The target was a bacterial restriction endonuclease.

Target sequence: MPTDKQILGHKGEWLVIKSCICPKCKKEKTLKLLRQNFKCADIICDFCGYLAQVKSKTSKSIDKLPNTIIGAAWGVQKDRLESGIFMPLFIVLYKSDTEYGIYYLSADLQVPGMFIPRNPLRDTAQRHGWQGFIYDITKLRPGSIVRLI

Starting minibinder sequence: QTLVEHLVELAGNLVSNLFYYFKGGKFSKKEEEEIKQEIMKAVKEIAEKPEELTVENLIKASKKRVKGFGHQDMLTAFIEQVAYIIVNRAN

This is the structural model for those sequences.
């Protein structure tokens, strides 16, 4: 059975696809899900090939972003940082099923210092030794993240 | 620009972006360009016959053209993604 987080993640990806234009080529209805065998991106523009990740979070407020957003695997993110690579990011905040906001952060406005590794999971965790990271939104210049929806 | 021309260009952009985000080091820049061109040729070949423009046919044609390169699991994943997007765009 899918977890609450998996359901939320899929819902957020579909909201971006339904609601947003491609941030690069500005074409409507071109954002599509990537197939499951990719680990570094969630959506792609089928007109120009633009790639992005989507992060979803429940929040008491959709009018401002929290200071931090939980990321995914640190190893992949660390490899990107060492190569100077940043992935465009959509952030979906849910207050309820019908009350949400969508924010966007382009790759060129990201900074290395915004990616904070978390402590690895403990021996008793299901994914022992796995390490995630946090996006620290407070490291960005004011105005770097824009609200789309 | 014709539909076929657009799909070929899109395939090239997709391959370039996939190499960019999945880090280099597995192929030289020359090999990446050769793989990109071979996949674009496969897309052109299949898309010129609209009734044959399917995900399966694009994968088959693309894999045939890149058989001589290493890292076939990676190339298969790239080709699968390209094929799905190209067919979706064509519809």
């Amino acid at each position: 059975m899918p977890t609450d987080k998996q359901i939320l993640g899929h819902k957020g990806e579909w909201l971006v696809i339904k609601s947003c234009i491609c941030p690069k080529c500005k074409k409507e209805k071109t954002l599509k899900l990537l197939r499951q065998n990719f680990k570094c991106a969630d959506i792609i523009c089928d007109f120009c090939g633009y790639l992005a990740q989507v992060k979803s979070k429940t929040s008491k407020s959709i009018d401002k972003l929290p200071n931090t957003i939980i990321g995914a695997a640190w190893g992949v993110q660390k490899d990107r940082l060492e190569s100077g690579i940043f992935m465009p990011l959509f952030i979906v905040l849910y207050k309820s099923d019908t009350e949400y906001g969508i924010y966007y952060l382009s790759a060129d406005l990201q900074v290395p210092g915004m990616f904070i590794p978390r402590n690895p999971l403990r021996d008793t965790a299901q994914r022992h030794g796995w390490q995630g990271f946090i996006y620290d939104i407070t490291k960005l210049r004011p105005g770097s993240i824009v609200r789309l929806i | 620009q014709t539909l076929v021309e657009h799909l070929v260009e899109l395939a090239g952009n997709l391959v370039s972006n996939l190499f960019y985000y999945f880090k280099g080091g597995k192929f030289s820049k020359k090999e990446e360009e050769e793989i990109k061109q071979e996949i674009m040729k496969a897309v052109k070949e299949i898309a010129e016959k609209p009734e044959e423009l399917t995900v399966e046919n694009l994968i088959k044609a693309s894999k045939k053209r890149v058989k001589g390169f290493g890292h076939q699991d990676m190339l298969t994943a790239f080709i699968e993604q390209v094929a799905y997007i190209i067919v979706n765009r064509a519809n």

Every structure and every effect on binding described here was computed by a predictive model, and none was measured.

## Step 1: Gln81 to tyrosine

The binder received tyrosine in place of Gln81, a helix 4 residue that lay against target Leu34, Arg35 and Phe38 and hydrogen-bonded to the Arg35 backbone. Predicted affinity fell sharply, and the starting design remained the running best. The variant could not be placed on the target with confidence. A rigid aromatic ring probably could neither fit the glutamine's space nor reproduce its hydrogen bond.

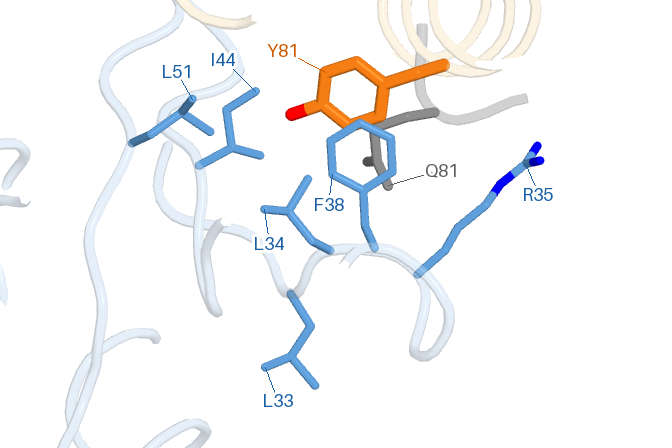
Tyrosine (orange) in place of binder Gln81 (gray), with target residues including Leu34, Arg35 and Phe38 in blue. These views use one predicted model apiece and draw its polar contacts as dashes; the text follows the consensus of the predictions, so the two can differ.

## Step 2: Leu10 to histidine

Histidine was tried in place of Leu10, which projected from the binder's helix 1 onto target Asp46, Phe47 and Cys48. The mutation was predicted to be strongly deleterious and was dropped. No reliable bound arrangement emerged, but the result suggested that this target loop accommodated an aliphatic side chain better than a flat, polar ring.

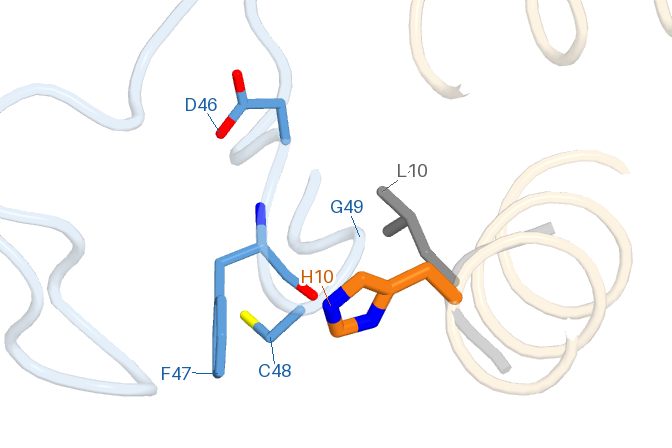
Histidine in place of binder Leu10, beside target Asp46, Phe47 and Cys48.

## Step 3: Phe22 to leucine

This step put leucine in place of Phe22, a binder loop residue resting on target Phe38. The change was predicted to be neutral and was not kept. Leucine touched target Cys40 instead. Binder His6 and Asn13 gained hydrogen bonds to the backbones of target Phe47 and Cys48, respectively, while binder Leu10 lost contact with that phenylalanine. These shifts may have balanced out.

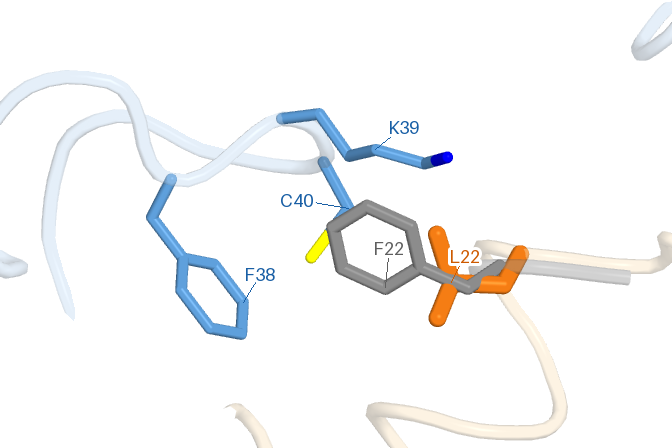
Leucine in place of binder Phe22, near target Phe38, Lys39 and Cys40.

## Step 4: Leu18 to isoleucine

Isoleucine was introduced in place of Leu18, which met target Phe38 from the binder's helix 1. Predicted affinity was essentially unchanged, so the starting design stayed. Isoleucine kept that contact, as seemed reasonable for an equally sized hydrophobic residue. Binder Asn13 again bonded to the target Cys48 backbone and binder Lys23 reached target Ile85, without net benefit.

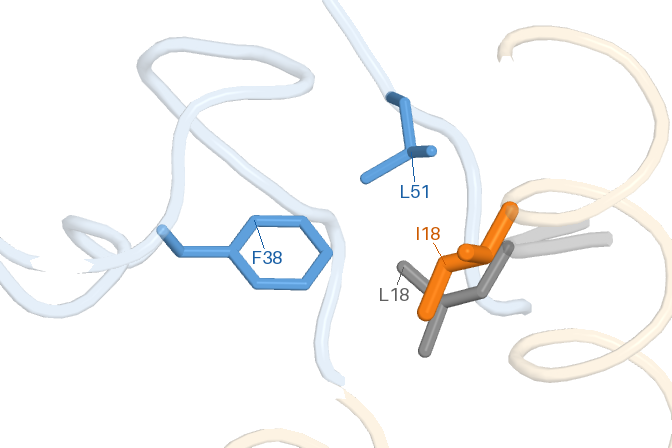
Isoleucine in place of binder Leu18, with target Phe38 and Leu51.

## Step 5: Ile85 to threonine

Threonine went in place of the binder's own Ile85, a helix 4 residue in contact with target Ile44 and Asp46. The result was a large predicted gain, and the variant became the running best.

Threonine touched only the aspartate. Elsewhere, binder Leu10 and Tyr84 stopped packing against target Phe47 and Arg35, respectively. The bond from binder Asn13 to target Cys48 appeared, but it had also accompanied neutral mutations and was unlikely to explain the gain alone. A smaller, polar side chain may have been a better neighbor for the charged aspartate, which is costly to bury against hydrocarbon.

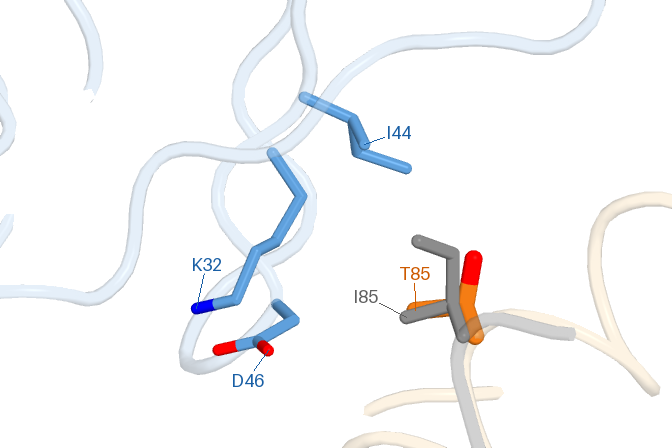
Threonine in place of binder Ile85, near target Lys32, Ile44 and Asp46.

## Step 6: Asn17 to leucine

The Thr85 binder was given leucine in place of Asn17, which hydrogen-bonded from helix 1 to the target Gly49 backbone and touched target Leu51. This was predicted to diminish binding greatly and was rejected. Leucine still touched both residues, but its side chain could not form a hydrogen bond, and binder Asn13 also lost its bond to target Cys48. Hydrophobic contact apparently could not replace polar pairing with this stretch of backbone.

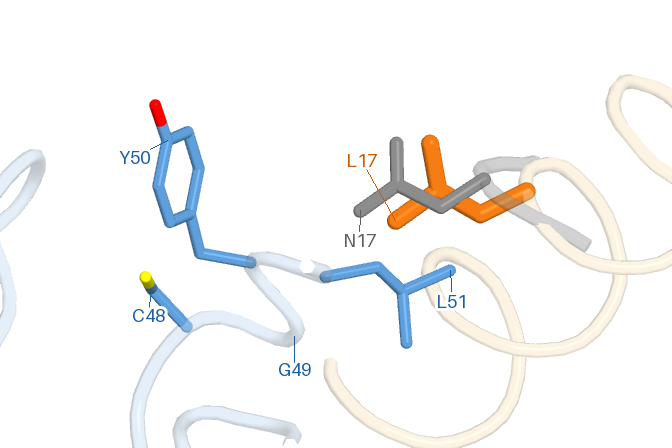
Leucine in place of binder Asn17, alongside target Cys48, Gly49 and Leu51.

## Step 7: Arg89 to proline

Proline was tested in place of Arg89, which sat late in the binder's helix 4, lay against target Asp46 and Phe47, and formed a salt bridge with the aspartate. A large predicted loss followed, and arginine was retained. Proline only grazed target Lys32 and Asp46. New contacts, including a hydrogen bond from the binder Ala90 backbone to target Asp46, did not compensate. The missing charge pair was a likely cause, perhaps compounded by proline's tendency to disrupt helices.

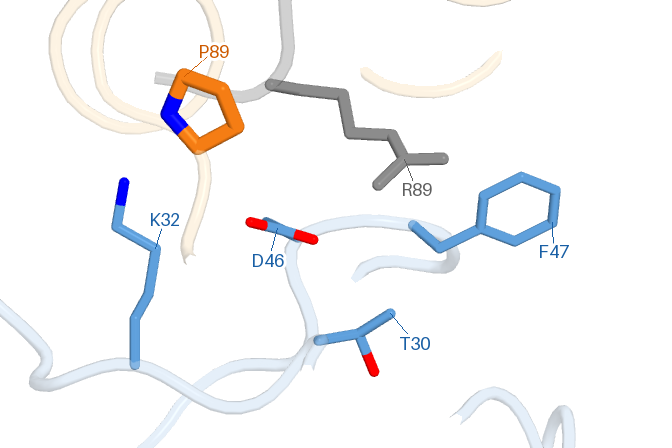
Proline in place of binder Arg89, with target Lys32, Asp46 and Phe47.

## Step 8: Glu80 to aspartate

The next variant carried aspartate in place of Glu80, a binder helix 4 residue that leaned on target Arg35 and formed a salt bridge with it. It was level with the running best by the score and was not adopted. Aspartate kept the bridge without the packing, while binder Tyr84 gained packing and a hydrogen bond with the same arginine. Charge seemed to matter more here than side-chain length.

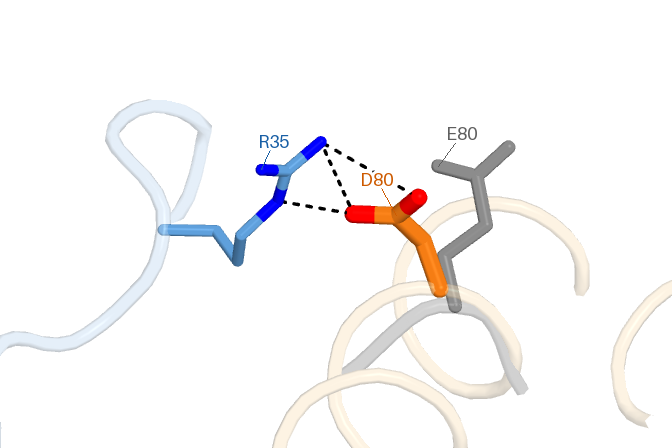
Aspartate in place of binder Glu80, next to target Arg35.

## Step 9: Tyr21 to isoleucine

Isoleucine was put in place of Tyr21 in the binder's helix 1. The tyrosine had covered target Leu51, Ile85 and Met87 and hydrogen-bonded to the target Phe86 backbone. Predicted affinity fell, and the mutation was discarded.

Isoleucine touched target Cys40, Leu51 and Met87, while binder Tyr20 took over the backbone bond and binder Lys23 met target Ile85. The salt bridge between binder Glu80 and target Arg35 was lost. Neighboring residues probably made up only partly for the tyrosine's reach and hydroxyl group.

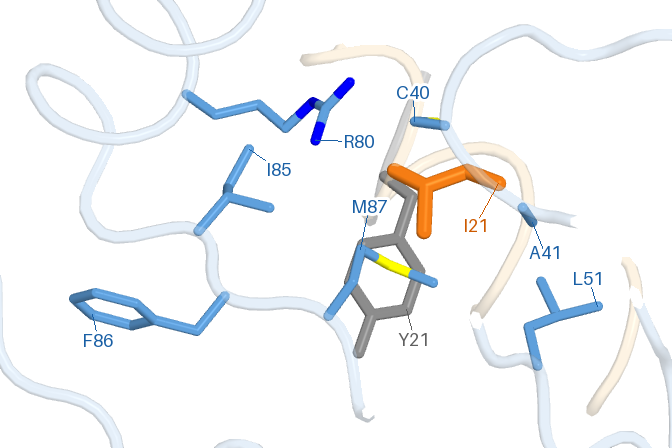
Isoleucine in place of binder Tyr21, among target Cys40, Leu51, Ile85, Phe86 and Met87.

## Step 10: Tyr84 to glutamate

The binder's helix 4 received glutamate in place of Tyr84, which in the running best merely brushed target Leu33. The mutation was predicted to be beneficial and was carried forward with Thr85. Glutamate settled against target Arg35 and formed a salt bridge with it. The gain plausibly came from exchanging a little-used ring for a complementary charge, one helical turn from binder Glu80.

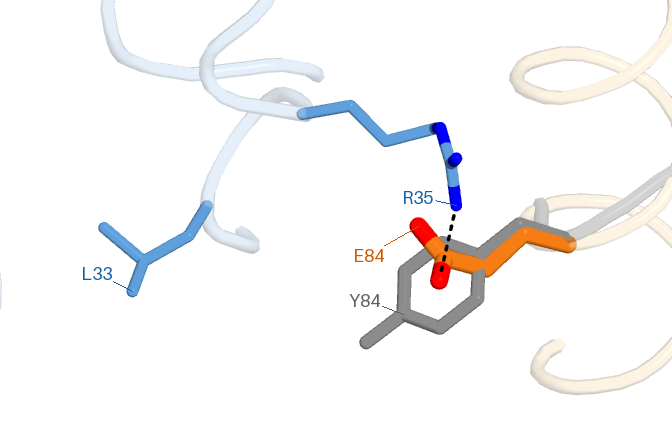
Glutamate in place of binder Tyr84, with target Leu33 and Arg35.

## Step 11: Leu18 to isoleucine

Isoleucine in place of Leu18 was tried again, now in the binder carrying Glu84 and Thr85, where the leucine still touched target Phe38. The variant was inferior by the score and was set aside. Isoleucine held that contact, but binder Phe22 moved from target Phe38 to Cys40, and binder Lys23 reached target Ile85. Since the mutation had been neutral in step 4, its effect seemed to depend on the surrounding design, and the contacts did not clearly show why.

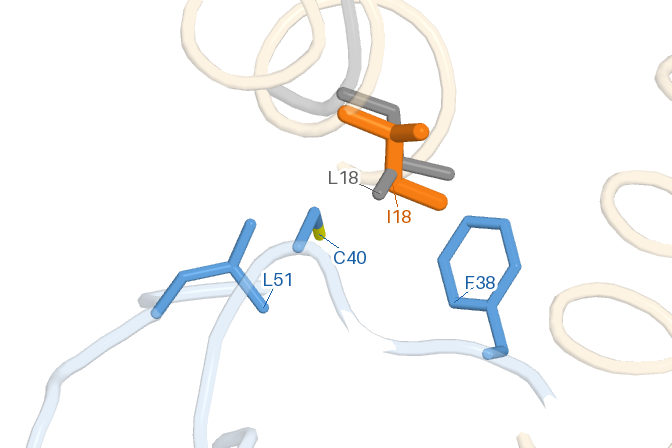
Isoleucine in place of binder Leu18, near target Phe38, Cys40 and Leu51.

## Step 12: Tyr21 to aspartate

Aspartate was examined in place of binder Tyr21, whose ring spanned target Leu51, Ile85 and Met87 and which bonded to the target Phe86 backbone. Predicted affinity fell steeply, leaving the running best unchanged. Aspartate gave up all those partners, touching target Phe38 and Cys40 and hydrogen-bonding to the cysteine's backbone. Together with the milder loss for isoleucine, this suggested that the patch favored a large, mostly nonpolar side chain over a short, charged one.

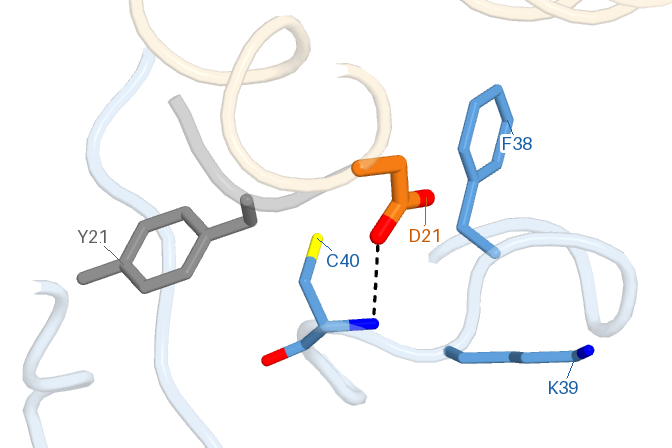
Aspartate in place of binder Tyr21, with the old binder overlaid on the new pose beside target Phe38, Lys39 and Cys40.

## Step 13: Leu10 to lysine

This step placed lysine in the binder's helix 1 in place of Leu10, which sat against target Asp46, Phe47 and Cys48. The predicted loss was large, and leucine stayed. Lysine touched target Phe47 and bonded to the Asp46 backbone, but binder Asn13, Leu14 and Asn17 lost interactions with target Cys48, Gly49 and Leu51, respectively. As with histidine, a polar replacement seemed to seat this helix less well.

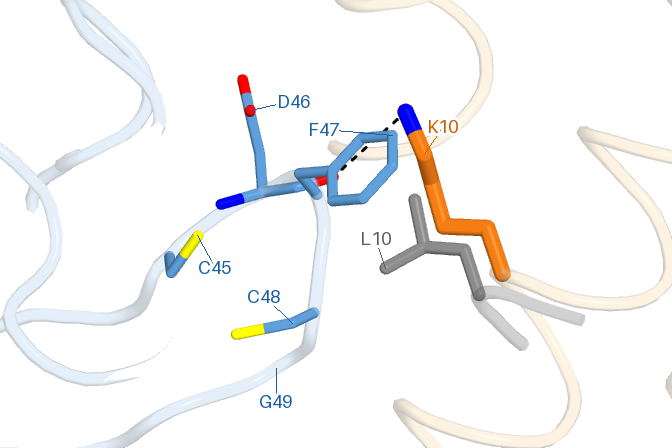
Lysine in place of binder Leu10, with target Asp46, Phe47, Cys48 and Gly49.

## Step 14: Val4 to isoleucine

Isoleucine went in place of Val4, an early residue of the binder's helix 1 with no consistent target contact. Predicted affinity held steady, and the mutation was not retained. Isoleucine likewise stayed clear of the target, which presumably explained why this conservative change mattered so little.

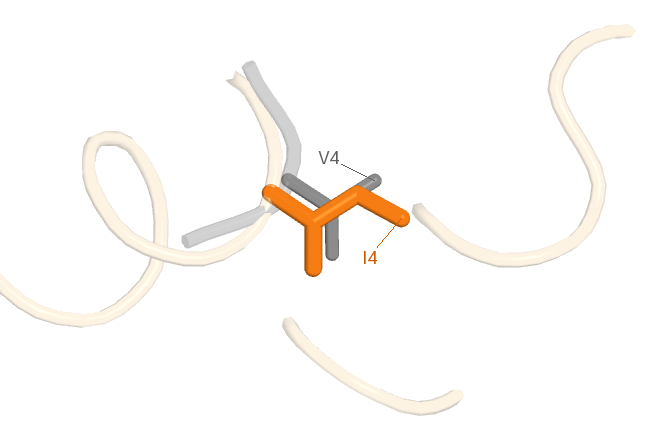
Isoleucine in place of binder Val4, with no target residue near enough to show.

## Step 15: Gln81 to tryptophan

Tryptophan was introduced in place of binder Gln81, then nestled among target Leu34, Arg35, Phe38 and Ile44 and bonded to the Arg35 backbone. The variant was far inferior by the score and was dropped. Tryptophan touched target Leu34, Phe38 and Cys40 without that hydrogen bond. Binder Tyr21 also lost its bond to target Phe86, and binder Glu80 its salt bridge to target Arg35, suggesting that the bulky ring disturbed the wider interface.

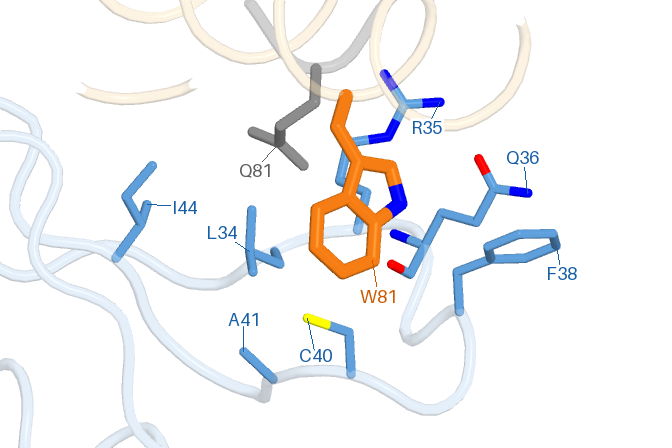
Tryptophan in place of binder Gln81, among target Leu34, Arg35, Phe38, Cys40 and Ile44.

## Step 16: Leu14 to isoleucine

The binder's helix 1 was given isoleucine in place of Leu14, which contacted target Ile44 and Gly49. Predicted affinity rose, and Ile14 joined Glu84 and Thr85 in the running best. Isoleucine touched only target Ile44, while binder His6 gained a hydrogen bond to the target Phe47 backbone. Branching nearer the main chain may have adjusted the fit of the helix, although the same bond had appeared without benefit in step 3, so the cause remained uncertain.

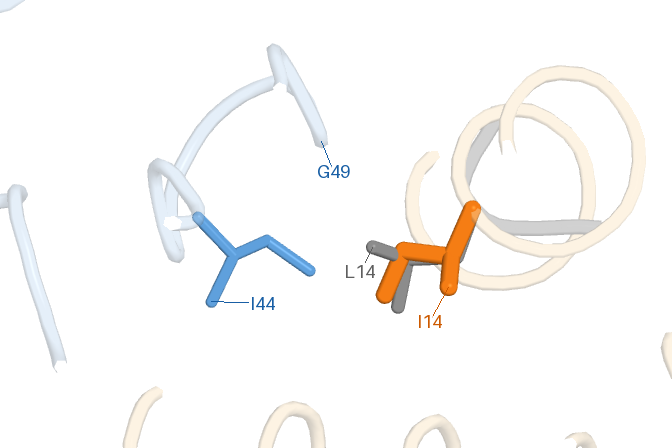
Isoleucine in place of binder Leu14, beside target Ile44 and Gly49.

## Step 17: Tyr20 to phenylalanine

Phenylalanine was tested in place of Tyr20, a binder helix 1 residue lying on target Ile85. The mutation was predicted to be neutral, and tyrosine was kept. Phenylalanine made the same contact, implying that the ring supplied the interaction and the hydroxyl added little.

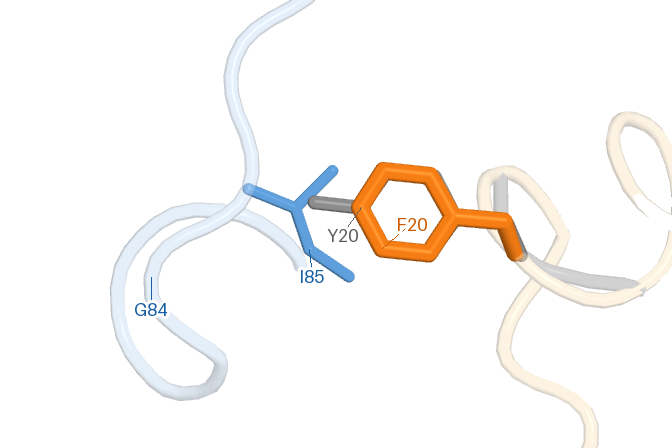
Phenylalanine in place of binder Tyr20, near target Gly84 and Ile85.

## Step 18: Lys23 to valine

Valine was put in place of Lys23, a binder loop residue that touched target Ile85 in the running best. This was predicted to diminish binding severely and was not carried forward. The modelled complex was too uncertain for its contacts to explain the loss. A short, branched side chain might have lacked lysine's reach or strained the loop.

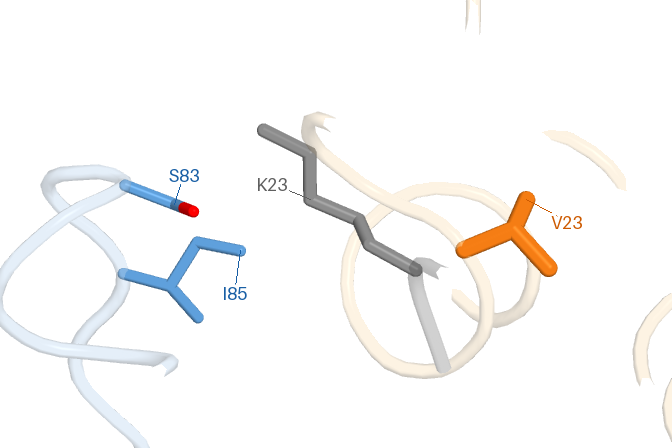
Valine in place of binder Lys23, with target Ser83 and Ile85.

## Step 19: Gln81 to tyrosine

Tyrosine in place of binder Gln81 was repeated on the running best, where glutamine still met target Leu34, Arg35 and Phe38 and bonded to the Arg35 backbone. It was again predicted to be strongly deleterious and was rejected. As in step 1, no trustworthy placement was obtained. Along with the tryptophan result, this pointed to a site suited to a slim hydrogen-bonding side chain.

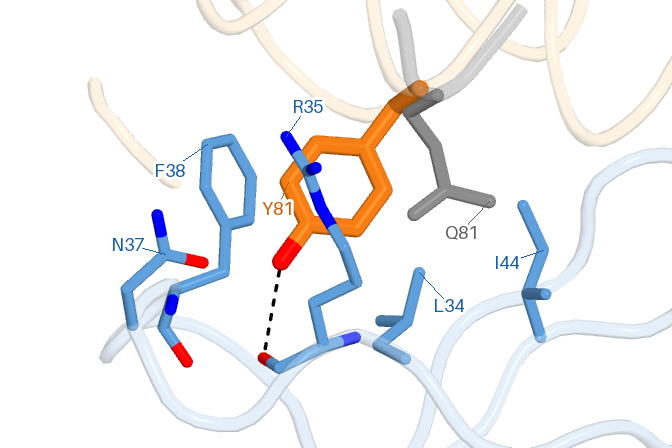
Tyrosine in place of binder Gln81, near target Leu34, Arg35, Phe38 and Ile44.

## The overall best design

The best design carried isoleucine in place of Leu14, glutamate in place of Tyr84 and threonine in place of Ile85. It was far superior to the start by the score, and its interface was predicted with confidence.

Final sequence: QTLVEHLVELAGNIVSNLFYYFKGGKFSKKEEEEIKQEIMKAVKEIAEKPEELTVENLIKASKKRVKGFGHQDMLTAFIEQVAETIVNRAN

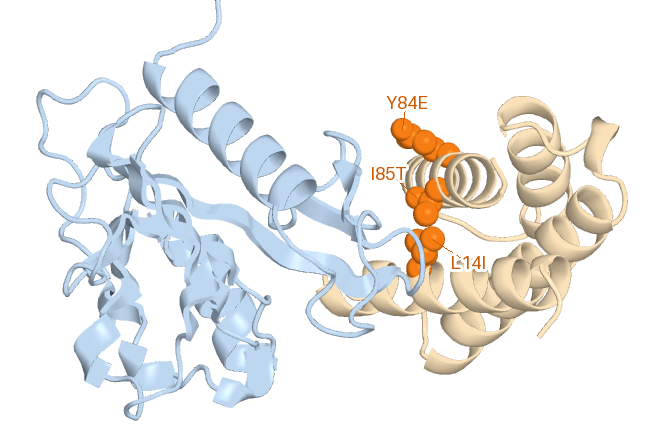
The final complex, with the target in pale blue, the binder in pale orange and side chains that differ from the start as orange spheres.

## What the predictions favored

Along binder helix 1, the predictions favored aliphatic side chains at position 10, against target Asp46 and Cys48, at 14, against target Ile44, and at 18, against target Phe38. Isoleucine was preferred at 14 and leucine at 18, the latter depending on context. Among these, binder His6, Asn13 and Asn17 hydrogen-bonded to the target backbone from Phe47 to Gly49, though only Asn17 was tested directly. Binder Tyr21 suited the hydrophobic patch of target Leu51, Ile85 and Met87 while also bonding to the backbone there. Nearby, binder position 20 tolerated phenylalanine and 22 tolerated leucine, whereas 23 favored lysine over valine.

Along binder helix 4, the preferences were polar. Target Arg35 was best served by acidic residues at binder positions 80 and 84 and a glutamine at 81 reaching its backbone. Target Asp46 was best matched by a small, polar threonine at binder position 85 and a salt-bridging arginine at 89.

The changes to avoid in the binder, according to the predictions, were aromatic bulk at 81, histidine or lysine at 10, loss of the hydrogen-bonding amide at 17, smaller nonaromatic residues at 21, valine at 23 and proline at 89.